Design review of a minibinder against a DUF86 domain-containing protein

The binder covered a mostly helical surface of the target, a DUF86 domain-containing protein from unclassified Acidobacteriota. That surface mixed hydrophobic side chains with arginines and included a short acidic loop. Binding was never measured, and every structure and outcome described here came from computational prediction.

Target sequence: MVADADIVRDRESHIRRYVGDLRDMAGISEAAFLENRERQYAVLHALQLAIEASVDIATHICAADNLGIPSSYAEAFDLLERAGIVDSTVATELRGMARFRNRIVHFYGEIDLRLVYGLLHNHLEDFDRYLAAIERYLSRKA

Starting binder, 83 residues: PPLPPREAVQAFGRRYRAAIANVGELSENEVVDMQEAFGDLIAHLKASGRASDADVDRFARDYYEAKSGERAIEAIERMERLL

This is the structural model for those sequences.
Amino acid sequence: MVADADIVRDRESHIRRYVGDLRDMAGISEAAFLENRERQYAVLHALQLAIEASVDIATHICAADNLGIPSSYAEAFDLLERAGIVDSTVATELRGMARFRNRIVHFYGEIDLRLVYGLLHNHLEDFDRYLAAIERYLSRKA
Amino acid sequence: PPLPPREAVQAFGRRYRAAIANVGELSENEVVDMQEAFGDLIAHLKASGRASDADVDRFARDYYEAKSGERAIEAIERMERLL
């Protein structure tokens, strides 16, 4: 069975929306961000959703291409890397995002928001690189 | 073996200062590593008995609620001085 491009592209559109929201929310200073609890919650939630949608794509591809059943979000990206669907740079970035998502879910309130501000400004392009890799994969399957 | 409590706080403080000086250069993995290291430090301090649980909890609260890297560093330095 081959990956369903419509399912993958639906998830890609969600990722693009969440990343767009994150870019809009990143347009304030660090000091302003650290004083704005509502913005902090919205940023963490949008990051969680973007990461979860990214994993959804990965697990769909793993099933469709019979790459294995990942036991964790990080392993889903590892399996894509082993299959050559994402390169090592993209895989490393997304495994880090999977670990970060686990912090959001399991250790809410124990997150260093000063460091999250850095991720907001320097790592949103990681999602763009992932989506480009997924589109290349889909074109090979076409 | 684990570092003595004061030395563990000092080591975390040095690492944290480096991270804050270059916050935009940290990868996602390094951000998570820093947060895990802090959690491990808190557990180590509590297990040592060298400060009360209340003092360690105040340290953790001050760290997470800090409104700047400098404020977080001040919390770390206060905990170091207590030990």

In the starting model, the binder's second helix supplied much of the interface. Binder V31, V32 and M34 lay against a patch that included target F100, L115 and L119, while binder D33 and E36 formed salt bridges with target R99. Along the same helix, E28 sat by target H123 and Q35 by target I111 and D112. The binder's third helix and the loop after it reached target E110, I111, D112 and R114, as well as target L34 and E35. Each step edited the running best, which was initially this design.

Step 1. K67Q ranked far worse than the starting design and was dropped. Binder K67, in the loop after the third helix, had rested against target L34 and E35 and hydrogen-bonded to the L34 backbone. Glutamine removed a positive charge near target R37, but also one that may have complemented target E35. The variant could not be placed reliably, so its own contacts were unknown.

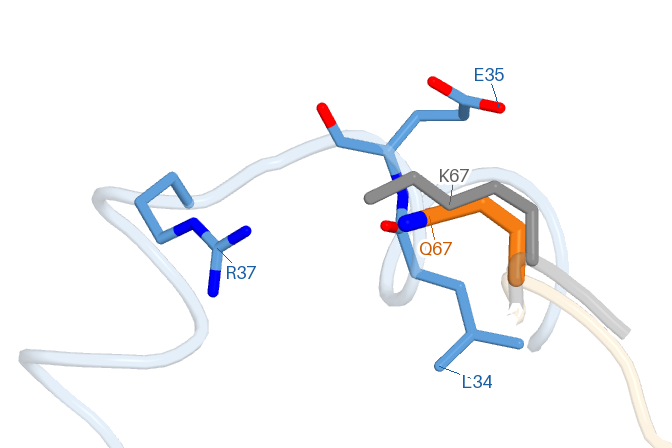
K67Q is overlaid on the earlier pose near target L34, E35 and R37, with the old side chain gray, the new one orange and target residues blue. Only one of the repeated predictions is pictured each time, with dashes for its possible hydrogen bonds; the text follows the consensus of the predictions, so the two can differ.

Step 2. Q35L with A66K produced a large predicted loss, and neither was kept. Leucine in the second helix gave up glutamine's hydrogen bond to the target D112 backbone and reached target F100, R103 and L115. Meanwhile, binder V31 and M34 lost contact with target L115, and binder V32 with target R103. In the binder's loop, K66 retained the backbone hydrogen bond to target R114. Disturbed packing or added positive charge near that arginine could have been responsible.

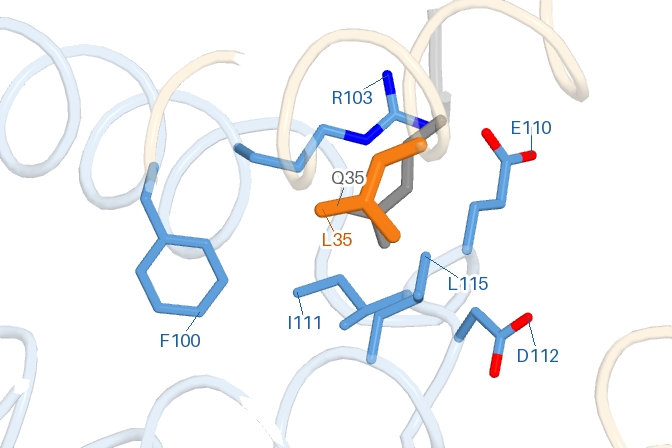
Q35L is shown among target F100, R103, I111, D112 and L115.

Step 3. A72W, in the fourth helix, was predicted to be very harmful and was discarded. The alanine had only grazed target R114, and the variant had no dependable binding mode. Tryptophan may have been too bulky here, although so slight a contact explained little.

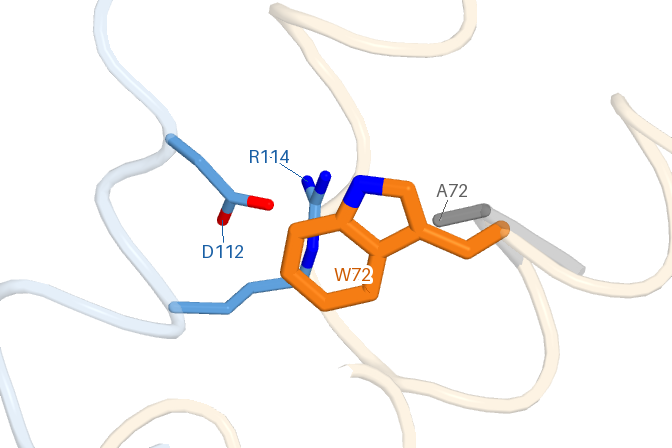
A72W is overlaid on the earlier pose beside target D112 and R114.

Step 4. The variant with A66M and K67R was expected to be a much weaker binder, so the starting design stayed. These loop positions had linked the binder to target R114, L34 and E35. Both side chains grew, which might have crowded the loop, but no trustworthy complex emerged to show it.

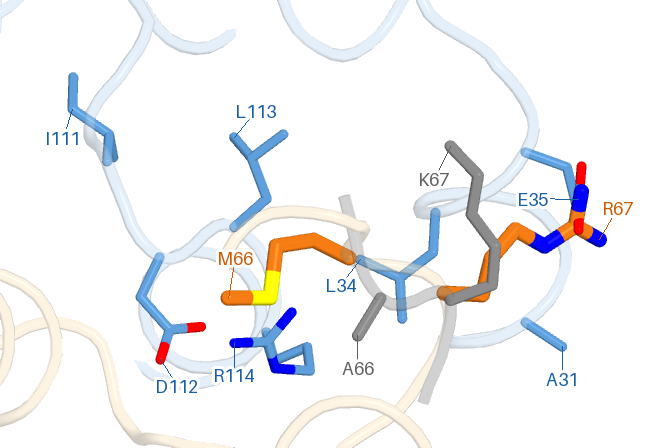
A66M and K67R are superimposed on the earlier pose near target L34, E35 and R114.

Step 5. Q35F ranked far below the running best and was not retained. Phenylalanine offered more hydrophobic surface near target I111, but its ring could not reproduce glutamine's side-chain hydrogen bonding at the target's loop. The binder's placement was uncertain, leaving no evidence of what the ring touched in this variant.

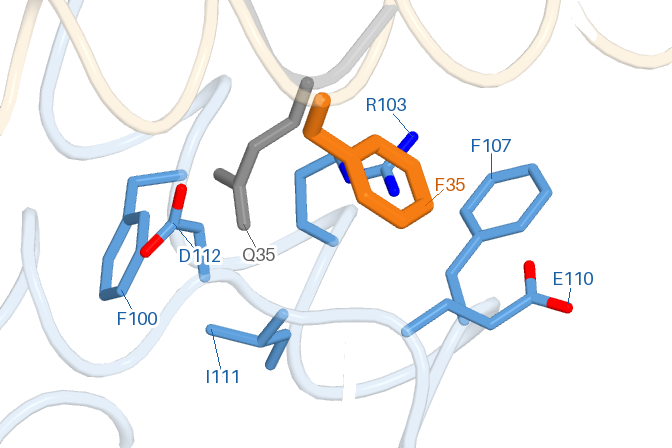
Q35F is overlaid on the earlier pose among target F100, R103, F107, I111 and D112.

Step 6. A66S and K67R together brought a large predicted loss and were set aside. Serine was a modest change at a position that had bonded to target R114 through its backbone, and arginine preserved the charge beside target E35. Without a reliable model of the complex, the cost could not be divided between them.

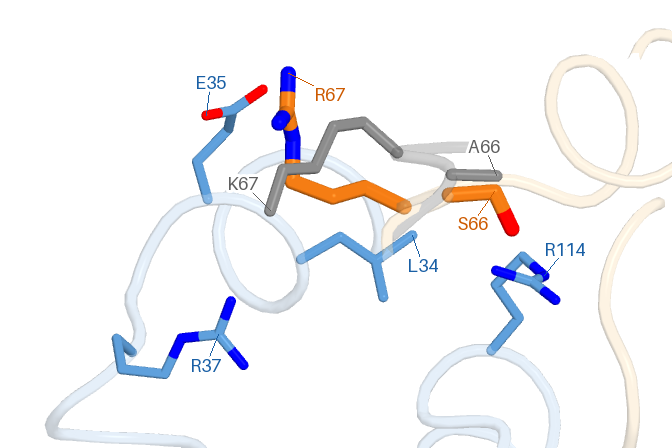
A66S and K67R are laid over the earlier pose beside target L34, E35, R37 and R114.

Step 7. Q35Y with G69A was predicted to be strongly harmful, leaving the running best unchanged. Tyrosine put a large ring where glutamine had met target I111 and D112. Alanine replaced a fourth-helix glycine that had only brushed target R114, possibly restricting the backbone next to the loop. No clear binding mode was found.

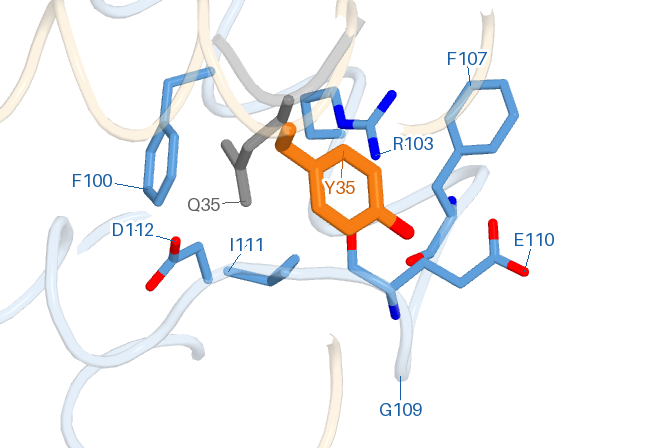
Q35Y is superimposed on the earlier pose near target F100, R103, I111 and D112.

Step 8. K67R alone ranked far worse and was rejected. The binder lost its well-defined placement despite keeping a positive charge, suggesting that lysine's shape or its bond to the target L34 backbone mattered. This edit could have sufficed for the losses in steps 4 and 6, so the effects of A66M and A66S remained unknown.

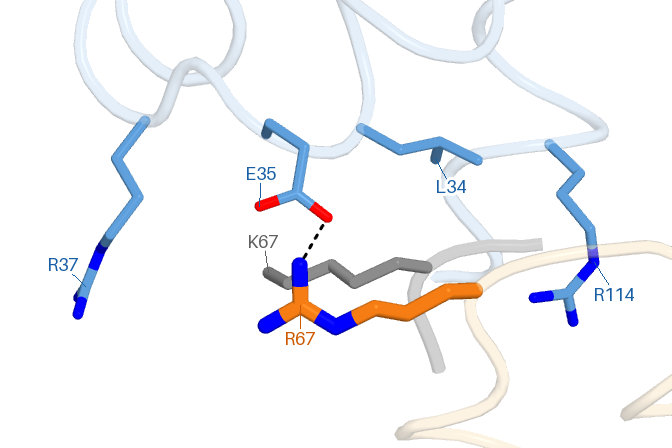
K67R is shown with target L34, E35, R37 and R114.

Step 9. With E28D and E36Y, both in the second helix, the design was expected to bind much more weakly and went no further. Aspartate shortened a side chain that had touched target G96 and M97 and hydrogen-bonded to target H123. Tyrosine removed the charge behind a salt bridge to target R99. Either could have hurt, and the predicted complex was too uncertain to distinguish them.

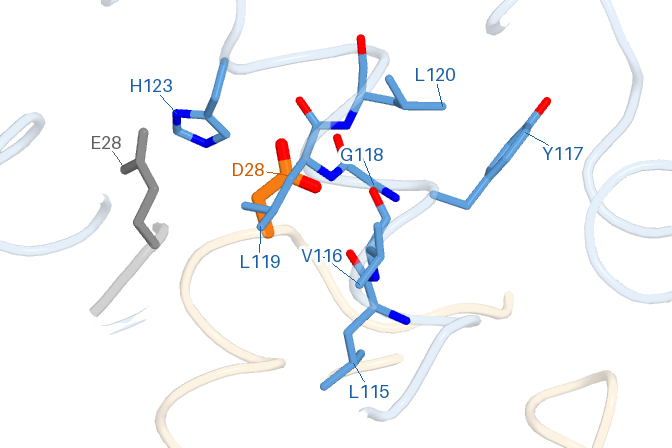
E28D is overlaid on the earlier pose near target L115, L119 and H123.

Step 10. S27M, in the loop before the second helix, gave a large predicted loss and was dropped. Serine had made only glancing contact with target L119 and H123, and the variant had no settled position. Serines often stabilize the start of a helix, which was one possible explanation, but the contacts supplied none.

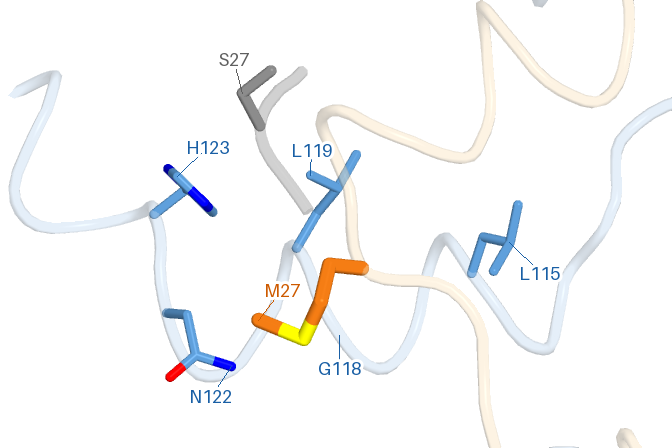
S27M is laid over the earlier pose beside target L119, N122 and H123.

Step 11. K67D was predicted to be very harmful and was not kept. Aspartate might have suited target R37, but it was much shorter than lysine and brought negative charge toward target E35. As with glutamine and arginine, no reliable complex resulted, consistent with a particular fit of lysine against target L34 and E35.

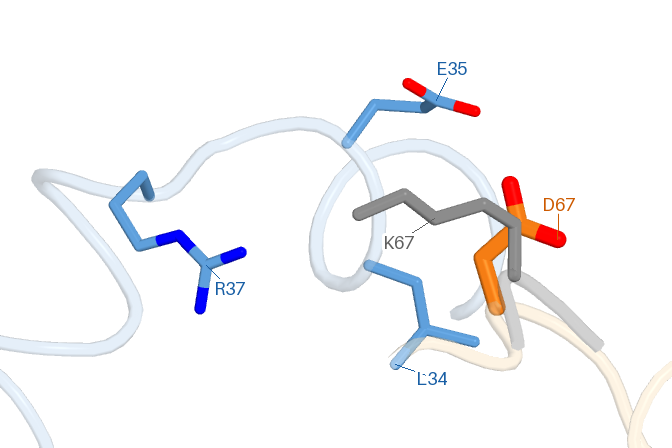
K67D is superimposed on the earlier pose near target L34, E35 and R37.

Step 12. Q35W combined with A72Q ranked far worse, and both were discarded. Tryptophan introduced the largest side chain where glutamine had fitted against target I111 and D112, while A72Q lengthened a fourth-helix residue near target R114. Crowding was plausible at either site, but the binder could not be positioned with any certainty.

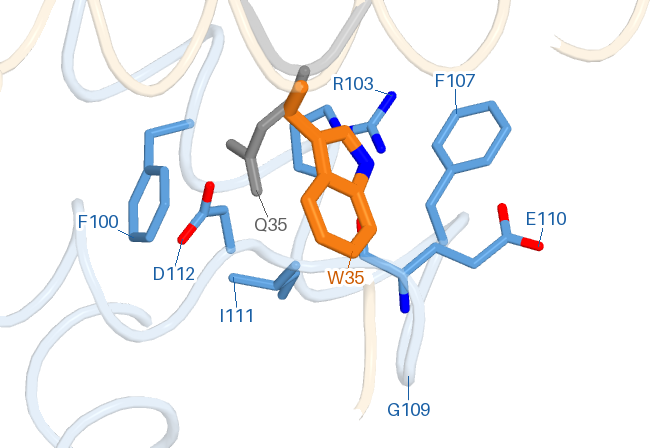
Q35W is overlaid on the earlier pose among target F100, R103, F107, I111 and D112.

Step 13. Q35T led to a large predicted loss, so the running best stood. Threonine was still polar, but probably too short to reach the target D112 backbone, and its branched side chain is generally less suited to a helix. The variant yielded no dependable contacts against which to check either idea.

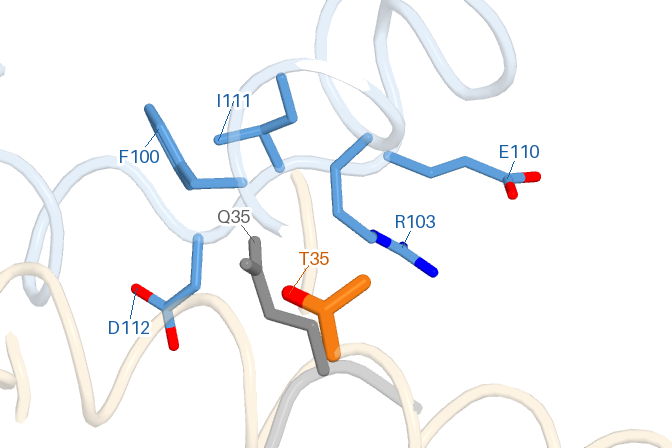
Q35T is laid over the earlier pose near target F100, R103, I111 and D112.

Step 14. Y16S and G24E, both in the first helix, were expected to make a much weaker binder and were rejected. Binder Y16 had hydrogen-bonded to target D112 and R114, across a distance serine was unlikely to span. Glutamate added bulk and charge where glycine had skimmed target N122. The binding mode was unresolved, as was each edit's share of the loss.

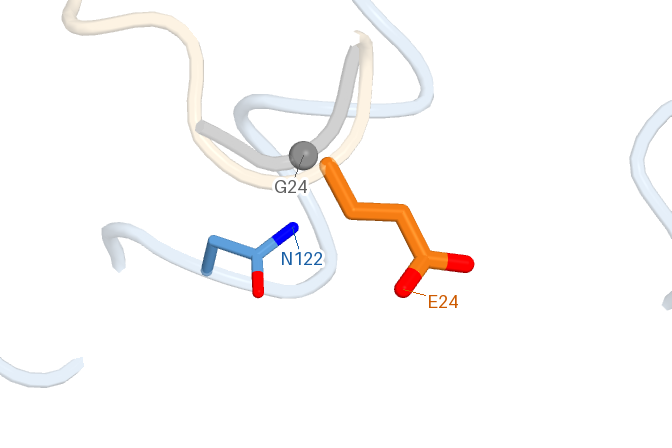
G24E is superimposed on the earlier pose beside target N122.

Step 15. Y64F, in the third helix, ranked far worse and was set aside. The tyrosine had leaned on target E110 and I111, and the edit removed only its hydroxyl, yet the binder no longer had a convincing placement. No hydrogen bond to the target had been seen for that group, so the contacts did not explain the result.

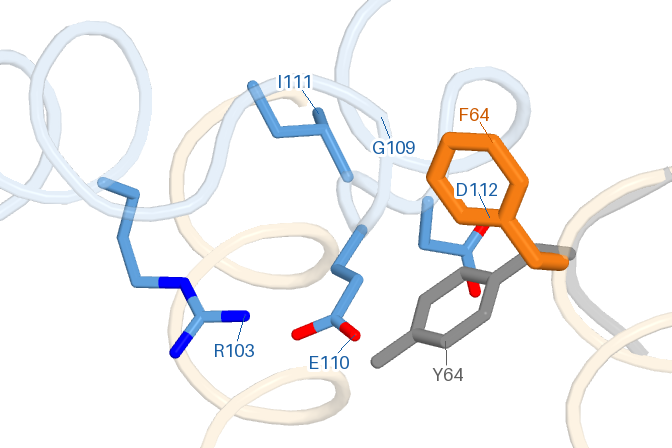
Y64F is overlaid on the earlier pose near target E110, I111 and D112.

Step 16. Q35F with A37S gave a predicted gain, and both edits entered the running best. Binder F35 kept contact with target I111 and D112 and extended to target F100, R103 and L115. Covering this largely hydrophobic patch may have outweighed losing glutamine's hydrogen bond and the contact of binder V32 with target R103. However, Q35F alone had ranked far worse in step 5, so A37S mattered in this pairing. Binder position 37 had no consistent target contact before or after, which left its role unexplained; an indirect effect on the second helix was possible.

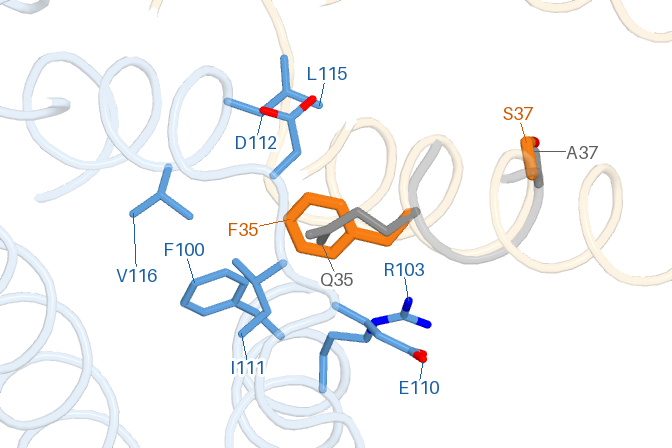
Q35F and A37S are shown with target F100, R103, I111, D112 and L115.

Step 17. L26E was predicted to be highly harmful relative to the new running best and was dropped. Binder L26, in the loop before the second helix, had hydrogen-bonded to target H123 through its backbone. Glutamate could in principle have done the same, so leucine may have helped shape the loop. The variant's placement was too uncertain to confirm this.

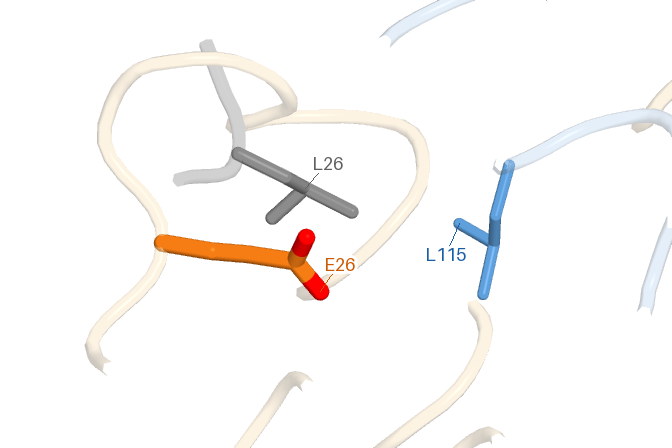
L26E is shown near target L115.

Step 18. S27L with A66D ranked far worse, and neither was carried forward. Leucine, like methionine earlier, replaced the small serine near target L119 and H123 with a hydrophobic group. Aspartate offered a charge complementary to target R114, although the existing bond there had used the binder's backbone. No reliable complex was predicted, and neither edit could be singled out.

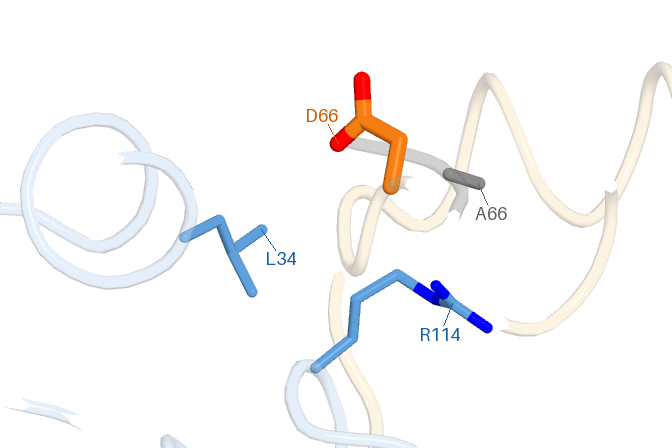
A66D is laid over the earlier pose beside target L34 and R114.

Step 19. The E28W variant was expected to be a stronger binder and became the running best. Glutamate in the second helix had touched target G96 and H123 while sitting near the like charge of target D126. Tryptophan kept those contacts, spread across target L47, E93, M97, F100, L119 and F127, and hydrogen-bonded to D126. Filling this mostly hydrophobic pocket and relieving the repulsion probably explained the predicted gain. In exchange, binder Y16 lost its packing against target D112, and binder N29 its backbone hydrogen bond to target R99.

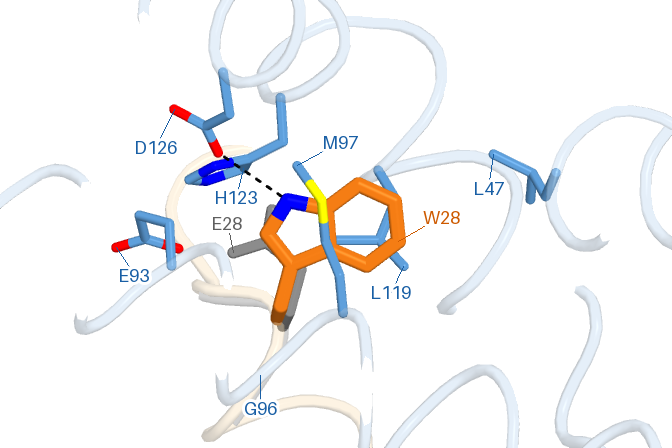
E28W is shown among target L47, E93, G96, M97, L119, H123 and D126.

The best design overall carried E28W, Q35F and A37S. It ranked far better than the start, and its interface was predicted with confidence.

Final binder: PPLPPREAVQAFGRRYRAAIANVGELSWNEVVDMFESFGDLIAHLKASGRASDADVDRFARDYYEAKSGERAIEAIERMERLL

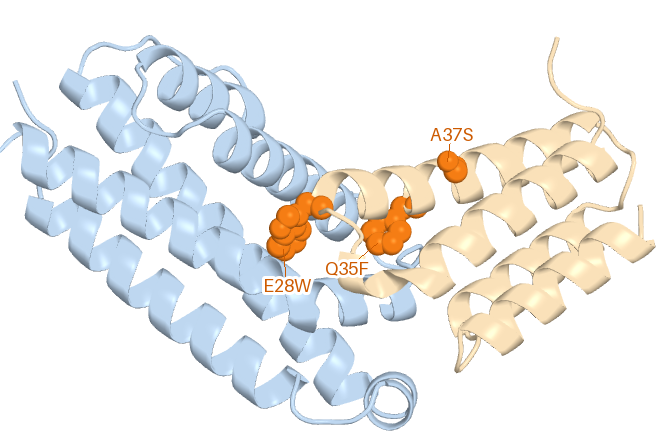
The whole final complex is shown with the target pale blue, the binder pale orange and the side chains that differ from the start as orange spheres.

The predictions favored a binder whose second helix presented aromatic side chains to the target's hydrophobic patches. At binder position 28, they favored tryptophan, which could both fill the pocket by target M97 and F127 and donate a hydrogen bond to target D126. At binder position 35, they favored phenylalanine, but only alongside S37. Leucine, tyrosine, tryptophan and threonine at that position all appeared in designs that ranked far worse, though none was tried with S37 and only threonine was tried alone.

Around these anchors, the favored design kept hydrophobic V23, V31, V32 and M34 against the patch formed by target F100, L115 and L119, and acidic D33 and E36 against target R99. Binder Y16 and Y63 hydrogen-bonded to target D112 and R114. Most of these binder positions were never edited, so their importance rested on modelled contacts.

Single edits argued more directly for keeping binder K67 against target L34 and E35, Y64 against the target's acidic loop, and L26 and S27 ahead of the second helix, and for avoiding tryptophan at binder position 72. Even the conservative K67R and Y64F brought large predicted losses, so chemical similarity was a poor guide to which edits this interface would tolerate.